Client: The target is type III pantothenate kinase from Bacillota, possibly one domain of it.
Target sequence: MLLTIDIGNTNVVAVVYDEKKERRFTQRFKTVKDDALLFYTHWLKDDFLPHIHGLDLSAYCLSCVVPSITADVRSALTSVLGIDGINVSTRTVPDFVIHLVNPSELGADFIATAFGAMAKYDAPLILADLGSATKISVINANGEFEGGIISPGVGISIDALNRFIPHLPEIKMEVPANVIGKDTITSMQSGWLHGTIASVEGLADKIERELGMKSTRVLTGGYSISLHQDFTGFAFEEFLLNEGLYEIYHKTHDSF
Starting nanobody sequence: QVQLQESGGGLVQAGGSLRLSCVASGRTFSIKVYVWFRQAPGKERKFVAAISGGTAIYAESVKGRFTISRDNAKNTVHLQMNSLKPEDTAVYYCHSLSDDEDYGYWGKGTQVTVSS

Predicted starting complex, target first:
Amino acid sequence: MLLTIDIGNTNVVAVVYDEKKERRFTQRFKTVKDDALLFYTHWLKDDFLPHIHGLDLSAYCLSCVVPSITADVRSALTSVLGIDGINVSTRTVPDFVIHLVNPSELGADFIATAFGAMAKYDAPLILADLGSATKISVINANGEFEGGIISPGVGISIDALNRFIPHLPEIKMEVPANVIGKDTITSMQSGWLHGTIASVEGLADKIERELGMKSTRVLTGGYSISLHQDFTGFAFEEFLLNEGLYEIYHKTHDSF
Amino acid sequence: QVQLQESGGGLVQAGGSLRLSCVASGRTFSIKVYVWFRQAPGKERKFVAAISGGTAIYAESVKGRFTISRDNAKNTVHLQMNSLKPEDTAVYYCHSLSDDEDYGYWGKGTQVTVSS
């Protein structure tokens, strides 16, 4: 069994895969940054291990985009589970060509999402990750990381609006039927949610024009669970990043 | 990039004390976590204690008897082992982890033998 762990700025997603890439256990919780060695040690001992009793873990694969806790999390994994694993970075996938000014700056989340998508879909790819930030990744026709876009995420966007214009009401994440709002609530929901969808779809259209090619469009990230049915032309992949961690581990470790 | 050297092992009577030290060299400013592991003959390597900043965690079998500490000015981590038992007999390994590296570093180990 392989433990894959996605530590984002907002959420942790843990998925245990068997040798056939079937999900045997999943867990999601809010990222904890304070006293991380203690917290993740207790989580593994007191919560995670009891849920997976009888499953034999052989390794882990970690994506951690919170640099201040990476060593703490890795120490907790090794200490509690007694298994080896990798932390994903550009160094763990040296053959992955990255067309950024400074390729070493590419975060583990972008790398894992790319490998998850390339295992299931043909390049070129446009990968939209609706997480803490809204991230768009572009994989060119050669399977190389062409570049990306980072913008404020769904949660950040509405939180900023309410903090800076406090007379506006708090609203639910519900996509209104019509784009033209008829009251404060539906006007805010439209700008927030139809705006997010239009931005991602419109940027995907612009990317295809820059590439000169149609691309397969894939949607992932925590907010996509609620929003994916309102997108047009995107395949939905809830666990894309964790599937990418599975692929990266097996690419670097042939022993299954 | 990091080299770890353990010292302070040896033979001690049950109930005695030892202090292990691990000196790090190389790119030591990046070390976030120090960990002590131990390996008894014919057994798997087991976690003993870890320290990150001022926070320490311990294996249940050593809690209350062992204390981990670090001196960042000297790039050194210590394991104070009190009330030693024959089952504490093992090779003790120092391990270090940095936030910016994919793999940790291991020392060569120091033998601790506790006689009855």
Every structure here, and every gain, loss or standstill in binding, is a computed estimate and not a laboratory measurement.

Client: Counting residues sequentially along each chain, round one puts tyrosine in place of Ser52 and threonine in place of Asp102. Ser52, in the binder's CDR2, packs against the target's Leu37 and hydrogen-bonds to its Asp72. Asp102, in CDR3, forms a salt bridge with the target's Arg91, hydrogen-bonds to Ser89 and offers its backbone to Arg74. What happens?

Consultant: The pair is predicted to impair binding severely, so the starting design stays the best. The model finds no dependable placement for the variant, so there are no new contacts to read. One likely factor is that threonine has no charge to pair with Arg91, but the two replacements can't be separated.

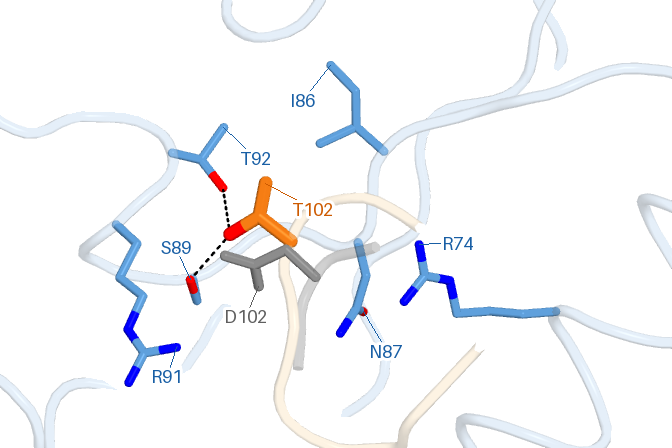
Threonine in place of the binder's Asp102, with the old side chain gray, the new one orange and target residues including Arg74, Ser89 and Arg91 blue. Here and below, any dashes link polar atoms that lie close in one sampled model; the description keeps to bonds found in a majority of the models.

Client: The next round works in CDR3 alone: aspartate in place of Leu97 and glutamate in place of Asp99. Leu97 packs on the target's Ala71, Arg74 and Ser75, which lie along a helix. Asp99 packs on Pro67 and Ser68, and its side chain hydrogen-bonds to the backbone of Thr70 and Ala71.

Consultant: This one is predicted to improve binding, and both replacements are carried forward. Asp97 keeps leucine's packing and adds a salt bridge with Arg74 and a hydrogen bond to Ser75. Glu99 does less than its predecessor, only grazing Pro67 and Ala71. Elsewhere, Ser98 gains a backbone hydrogen bond to Arg74 while Asp102 loses its own. The gain probably owes something to a negative charge facing the positive Arg74, where leucine had none to offer.

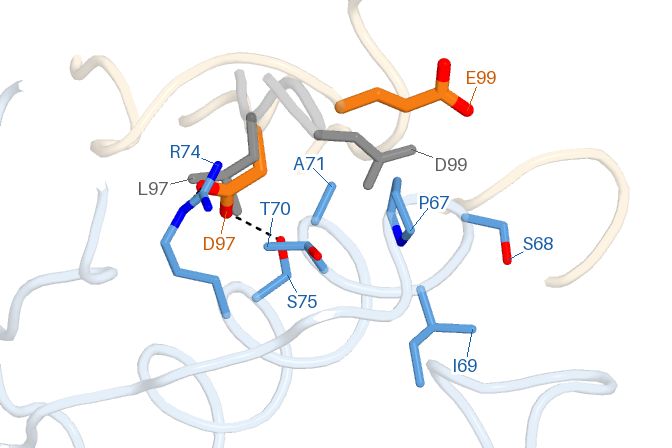
Aspartate in place of the binder's Leu97 and glutamate in place of Asp99, near target residues Pro67, Ser68, Ala71, Arg74 and Ser75.

Client: Now three at once: proline in place of Ile51, glycine in place of Ser98 and isoleucine in place of Tyr103. Ile51, in CDR2, makes slight contact with the target's Leu37. Ser98 gives its backbone hydrogen bond to Arg74, and Tyr103, also in CDR3, packs on Ile86.

Consultant: Binding is predicted to be heavily impaired, and none of the three is kept. The variant's pose can't be trusted, so its contacts say nothing useful. Proline is stiff and glycine is flexible, so either might disturb the shape of its loop, though the round doesn't show which replacement matters.

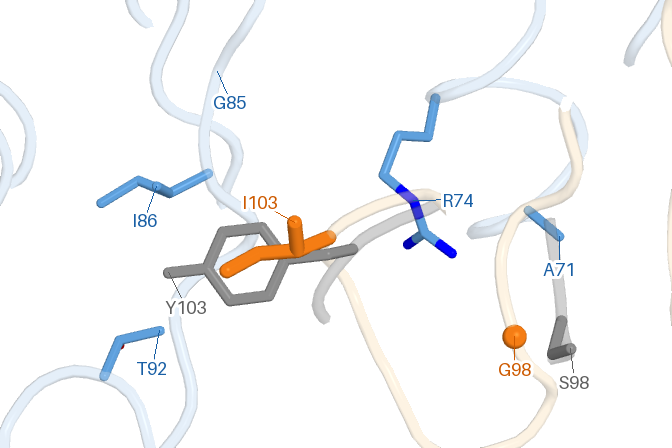
Isoleucine in place of the binder's Tyr103 and glycine in place of Ser98, laid onto the earlier design's pose near target residues Arg74 and Ile86.

Client: Another three: phenylalanine in place of Ser52, threonine in place of Asp97 and aspartate in place of Ser98. Ser52 still touches Leu37 and Asp72 on the target, Asp97 holds Arg74 and Ser75, and Ser98 reaches Arg74 through its backbone.

Consultant: A large loss is predicted, and the best design so far is unchanged. Again no reliable arrangement emerges. Phenylalanine is bulky and its side chain can't replace serine's hydrogen bond to Asp72, which may contribute, but the blame can't be divided among the three.

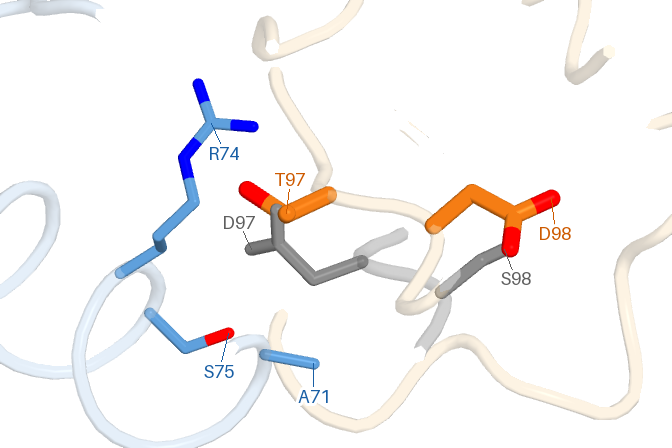
Threonine in place of the binder's Asp97 and aspartate in place of Ser98, near target residues Ala71, Arg74 and Ser75.

Client: The following round reaches into CDR1, with histidine in place of Lys32, alongside phenylalanine in place of Asp97 and valine in place of Glu99. Lys32 forms a salt bridge with the target's Asp72, packs on Ala71 and hydrogen-bonds to the backbone of Ser68. Asp97 has its salt bridge with Arg74, and Glu99 has only light contact with Pro67 and Ala71.

Consultant: All three are dropped, because together they are predicted to impair binding by a wide margin. The modelled complex is too uncertain to give new contacts. Histidine is shorter than lysine and often uncharged, so it is probably a weaker partner for Asp72. That is only one candidate cause among three.

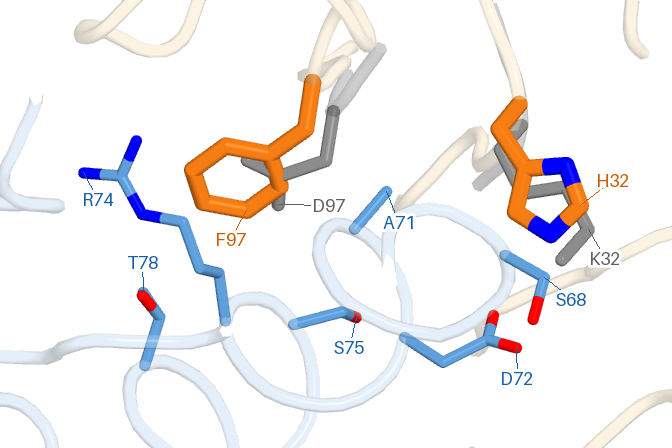
Phenylalanine in place of the binder's Asp97 and histidine in place of Lys32, near target residues Ser68, Asp72 and Arg74.

Client: Next, asparagine in place of Asp97 and valine in place of Tyr103. Asp97 packs on Ala71, Arg74 and Ser75, with a salt bridge to Arg74 and a hydrogen bond to Ser75. Tyr103 packs on the target's Ile86.

Consultant: The prediction is improved binding, so Asn97 and Val103 join the best design so far. Asn97 gives up the salt bridge but hydrogen-bonds to both Arg74 and Ser75. Val103 loses the packing on Ile86 and makes a backbone hydrogen bond to Arg74. Asp102 regains its backbone bond to Arg74 and adds a hydrogen bond to Asn87. Asparagine is polar enough to hold these partners without a charge, which may be why the swap is tolerated. Which replacement brings the gain stays open.

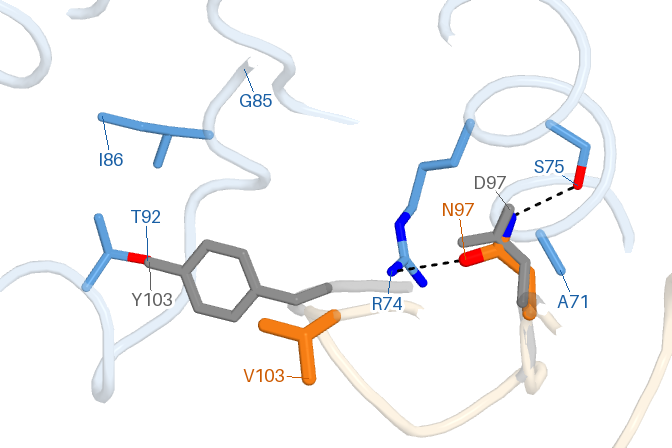
Asparagine in place of the binder's Asp97 and valine in place of Tyr103, near target residues Arg74, Ser75 and Ile86.

Client: This round returns aspartate in place of Asn97, with asparagine in place of Glu99 and phenylalanine in place of Val103. Asn97 hydrogen-bonds to Arg74 and Ser75, Glu99 only skims Pro67 and Ala71, and Val103 has its backbone bond to Arg74.

Consultant: Together they are predicted to improve binding, and all three are carried forward. The new Asn99 packs on Pro67 and Ser68, and its side chain hydrogen-bonds to the backbone of Pro67, Ser68, Thr70 and Ala71. Asp97 restores the salt bridge with Arg74, while Phe103 has only slight contact there. Two bonds disappear: Lys32 to the backbone of Ser68, and Asp102's backbone to Arg74. A compact, polar asparagine seems well suited to exposed backbone, though the credit is shared.

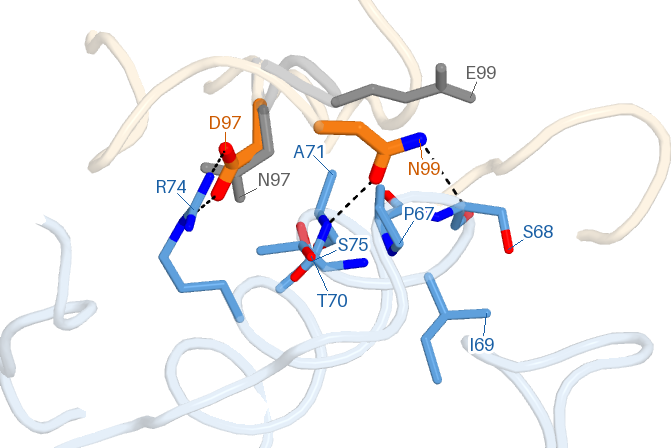
Asparagine in place of the binder's Glu99 and aspartate in place of Asn97, near target residues Pro67, Ser68, Thr70, Ala71 and Arg74.

Client: Now arginine in place of Asn99 and aspartate in place of Glu101. Asn99 has that set of bonds to the target's backbone from Pro67 to Ala71. Glu101, also in CDR3, contributes a backbone hydrogen bond to Arg74.

Consultant: Binding is predicted to suffer badly, so neither is adopted. Arg99 merely brushes Pro67 and Ala71, whereas Asp101 keeps the backbone bond to Arg74. Lys32 regains its bond to the backbone of Ser68, and Asp97 picks up Ser75, yet the ranking still falls. Arginine is probably too long to stand in for asparagine here. The contacts point to position 99 without proving it.

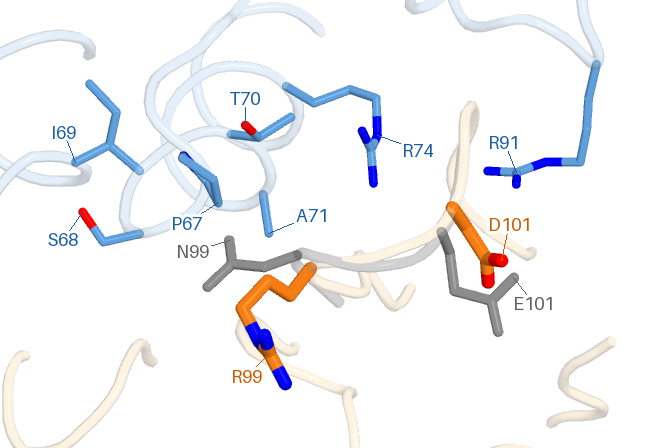
Arginine in place of the binder's Asn99 and aspartate in place of Glu101, near target residues Pro67, Ser68, Ala71 and Arg74.

Client: Next come arginine in place of Thr55, tyrosine in place of Asn99 and glutamine in place of Glu101. Thr55, in CDR2, hydrogen-bonds to the target's Asp35. Asn99 and Glu101 have the contacts just described for the best design so far.

Consultant: The combination is predicted to impair binding greatly, and the best design so far stands. Arg55 does form a salt bridge with Asp35, and Gln101 keeps its backbone bond to Arg74. Tyr99, however, has only faint contact with Pro67 and Ala71. Tyrosine's bulk likely suits that spot poorly, and the new salt bridge evidently doesn't make up the overall loss.

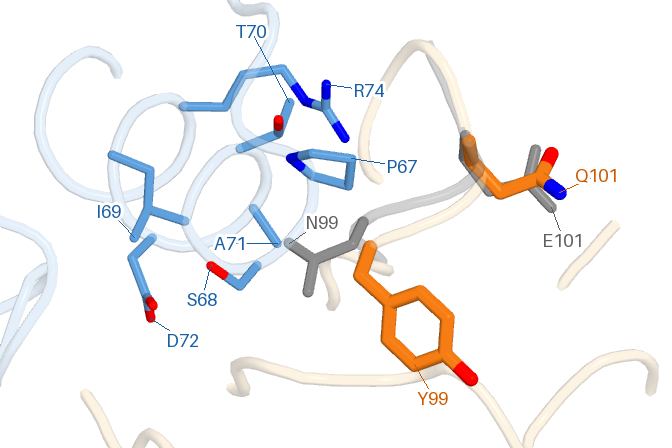
Tyrosine in place of the binder's Asn99 and glutamine in place of Glu101, near target residues Pro67, Ser68, Ala71 and Arg74.

Client: Then methionine in place of Ile57, serine in place of Asp97 and arginine in place of Ser98. Ile57, in CDR2, packs on Leu37, Leu38 and Thr41 of a target helix. Asp97 pairs with Arg74, and Ser98 bonds to Arg74 through its backbone.

Consultant: None is retained, since a steep drop in binding is predicted. Met57 still packs on Leu37 and Thr41 but loses Leu38. Ser97 keeps only Ala71, and Arg98 preserves the backbone bond. Lys32 gains the backbone of Ser68, while Thr55 loses Asp35. Small, uncharged serine leaves Arg74 without its salt bridge, a plausible part of the loss.

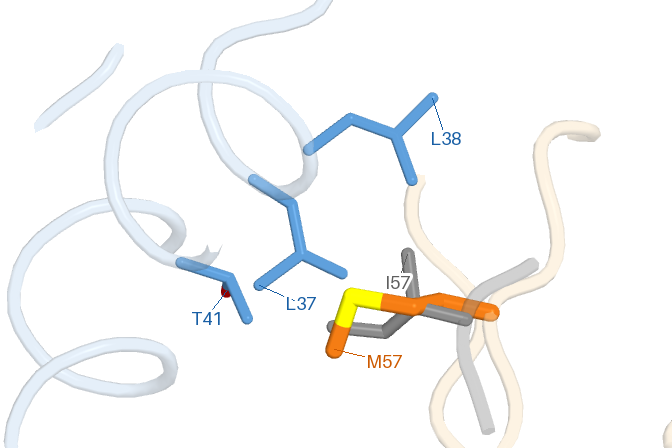
Methionine in place of the binder's Ile57, near target residues Leu37, Leu38 and Thr41.

Client: Position 57 comes up again, with asparagine in place of Ile57 and asparagine in place of Asp97. As before, Ile57 rests on Leu37, Leu38 and Thr41, and Asp97 packs on Ala71 and pairs with Arg74.

Consultant: Much weaker binding is predicted, and both are set aside. Asn57 packs only on Leu38, and Thr55 again loses Asp35. Asn97 packs on Ala71 and Arg74 and hydrogen-bonds to Arg74 and Ser75, while Lys32 gains the backbone of Ser68. A polar side chain is probably a poor match for the two leucines. Asn97 also appears in an earlier improved design, which shifts suspicion toward position 57 but doesn't settle it.

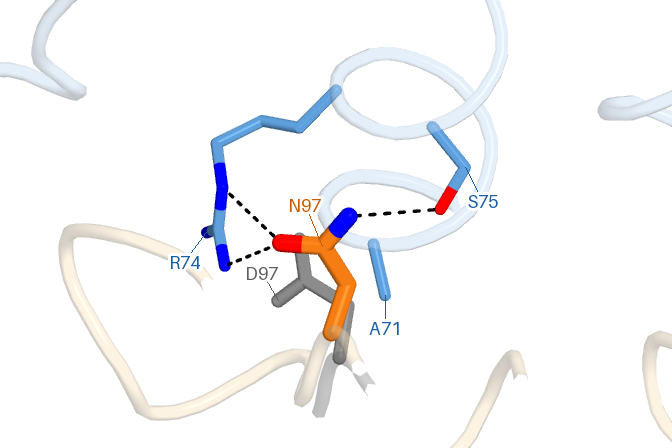
Asparagine in place of the binder's Asp97, near target residues Ala71, Arg74 and Ser75.

Client: Another round combines phenylalanine in place of Ser52, tyrosine in place of Ile57 and serine in place of Asp102. Ser52 touches Leu37 and Asp72, Ile57 covers the Leu37 to Thr41 stretch, and Asp102 has a salt bridge with Arg91 and a hydrogen bond to Ser89.

Consultant: The prediction is a large impairment, so the best design so far carries on unaltered. No contacts can be read, because the model doesn't settle on a believable pose. Serine lacks the charge that pairs with Arg91, which may matter, but three simultaneous replacements hide their separate effects.

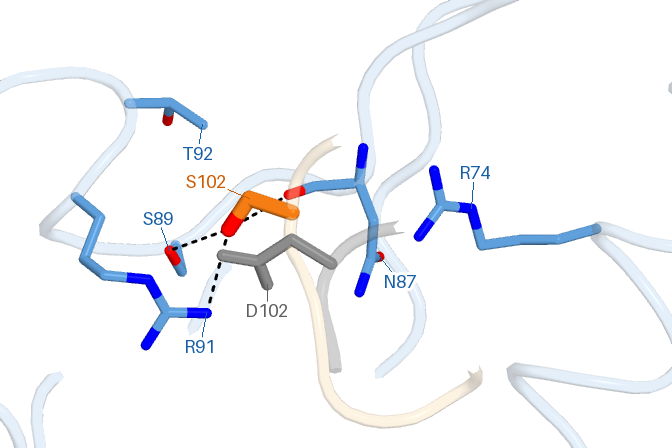
Serine in place of the binder's Asp102, near target residues Asn87, Ser89 and Arg91.

Client: Next, phenylalanine in place of Ala50 and tyrosine in place of Asp97. Ala50, in CDR2, has slight contact with the target's Leu37, and Asp97 has its packing on Ala71 and salt bridge with Arg74.

Consultant: Both are rejected, as binding is predicted to be strongly impaired. The variant's position on the target is too uncertain to interpret. Both newcomers are much larger than the residues they replace, so crowding is a reasonable suspicion at either site.

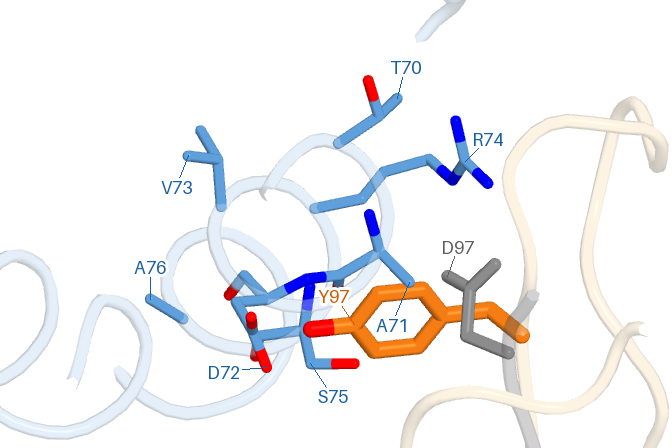
Tyrosine in place of the binder's Asp97, laid onto the earlier design's pose near target residues Ala71, Arg74 and Ser75.

Client: And asparagine in place of Ser52, aspartate in place of Asn99 and threonine in place of Asp102? Ser52 bonds to Asp72, Asn99 bonds to the backbone from Pro67 to Ala71, and Asp102 pairs with Arg91.

Consultant: That trio, too, is predicted to impair binding by a large margin, and it isn't kept. With no credible pose, the contacts can't explain the result. Losing the charge opposite Arg91 may contribute. Aspartate at 99 bonds to the target's backbone in the starting design, so it isn't an obvious culprit.

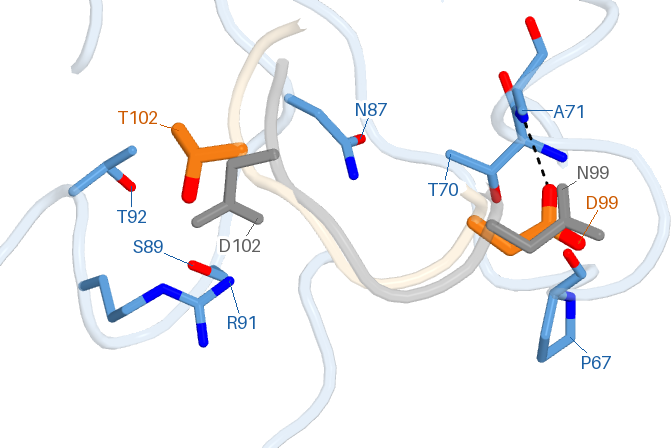
Aspartate in place of the binder's Asn99 and threonine in place of Asp102, near target residues Pro67, Ala71, Ser89 and Arg91.

Client: Which design is the overall best, then?

Consultant: It is the one with Asp97, Asn99 and Phe103, predicted to bind far better than the start, with a confidently modelled interface.
Best design sequence: QVQLQESGGGLVQAGGSLRLSCVASGRTFSIKVYVWFRQAPGKERKFVAAISGGTAIYAESVKGRFTISRDNAKNTVHLQMNSLKPEDTAVYYCHSDSNDEDFGYWGKGTQVTVSS

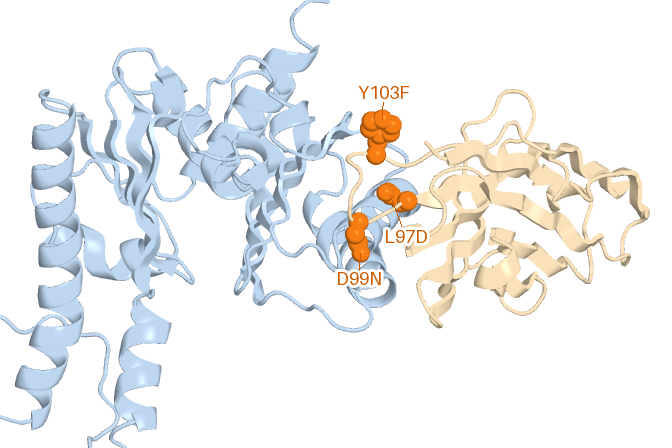
The whole final complex, with the target pale blue, the binder pale orange and the side chains that differ from the start as orange spheres.

Client: What does this target want from a binder?

Consultant: No replacement is tested alone, so these are leanings. The predictions favor charges that match the target's: Lys32 toward Asp72, Asp97 toward Arg74 and Asp102 toward Arg91. Asparagine also appears at 97 in an improved design, but threonine, serine, phenylalanine and tyrosine appear there only in losing rounds. At 102, threonine and serine fare no better.

At 99, they favor compact, polar asparagine against the backbone from Pro67 to Ala71. Arginine, tyrosine and valine are best avoided there.

In CDR2, they favor small Ser52 beside Leu37 and Asp72, and greasy Ile57 over Leu37, Leu38 and Thr41. Every substitute at either position sits in a losing round. Thr55 is worth keeping for Asp35, since a salt bridge from arginine doesn't rescue its round.

Ser98 and Glu101 work through their backbones, yet changes there also accompany losses, so leaving them alone is the cautious choice. Position 103 looks more forgiving, as tyrosine, valine and phenylalanine all occur in designs that advance. Val33, Phe37, Phe47 and Trp106 add packing around Ala71 to Ser79 and are never varied, so their importance remains untested.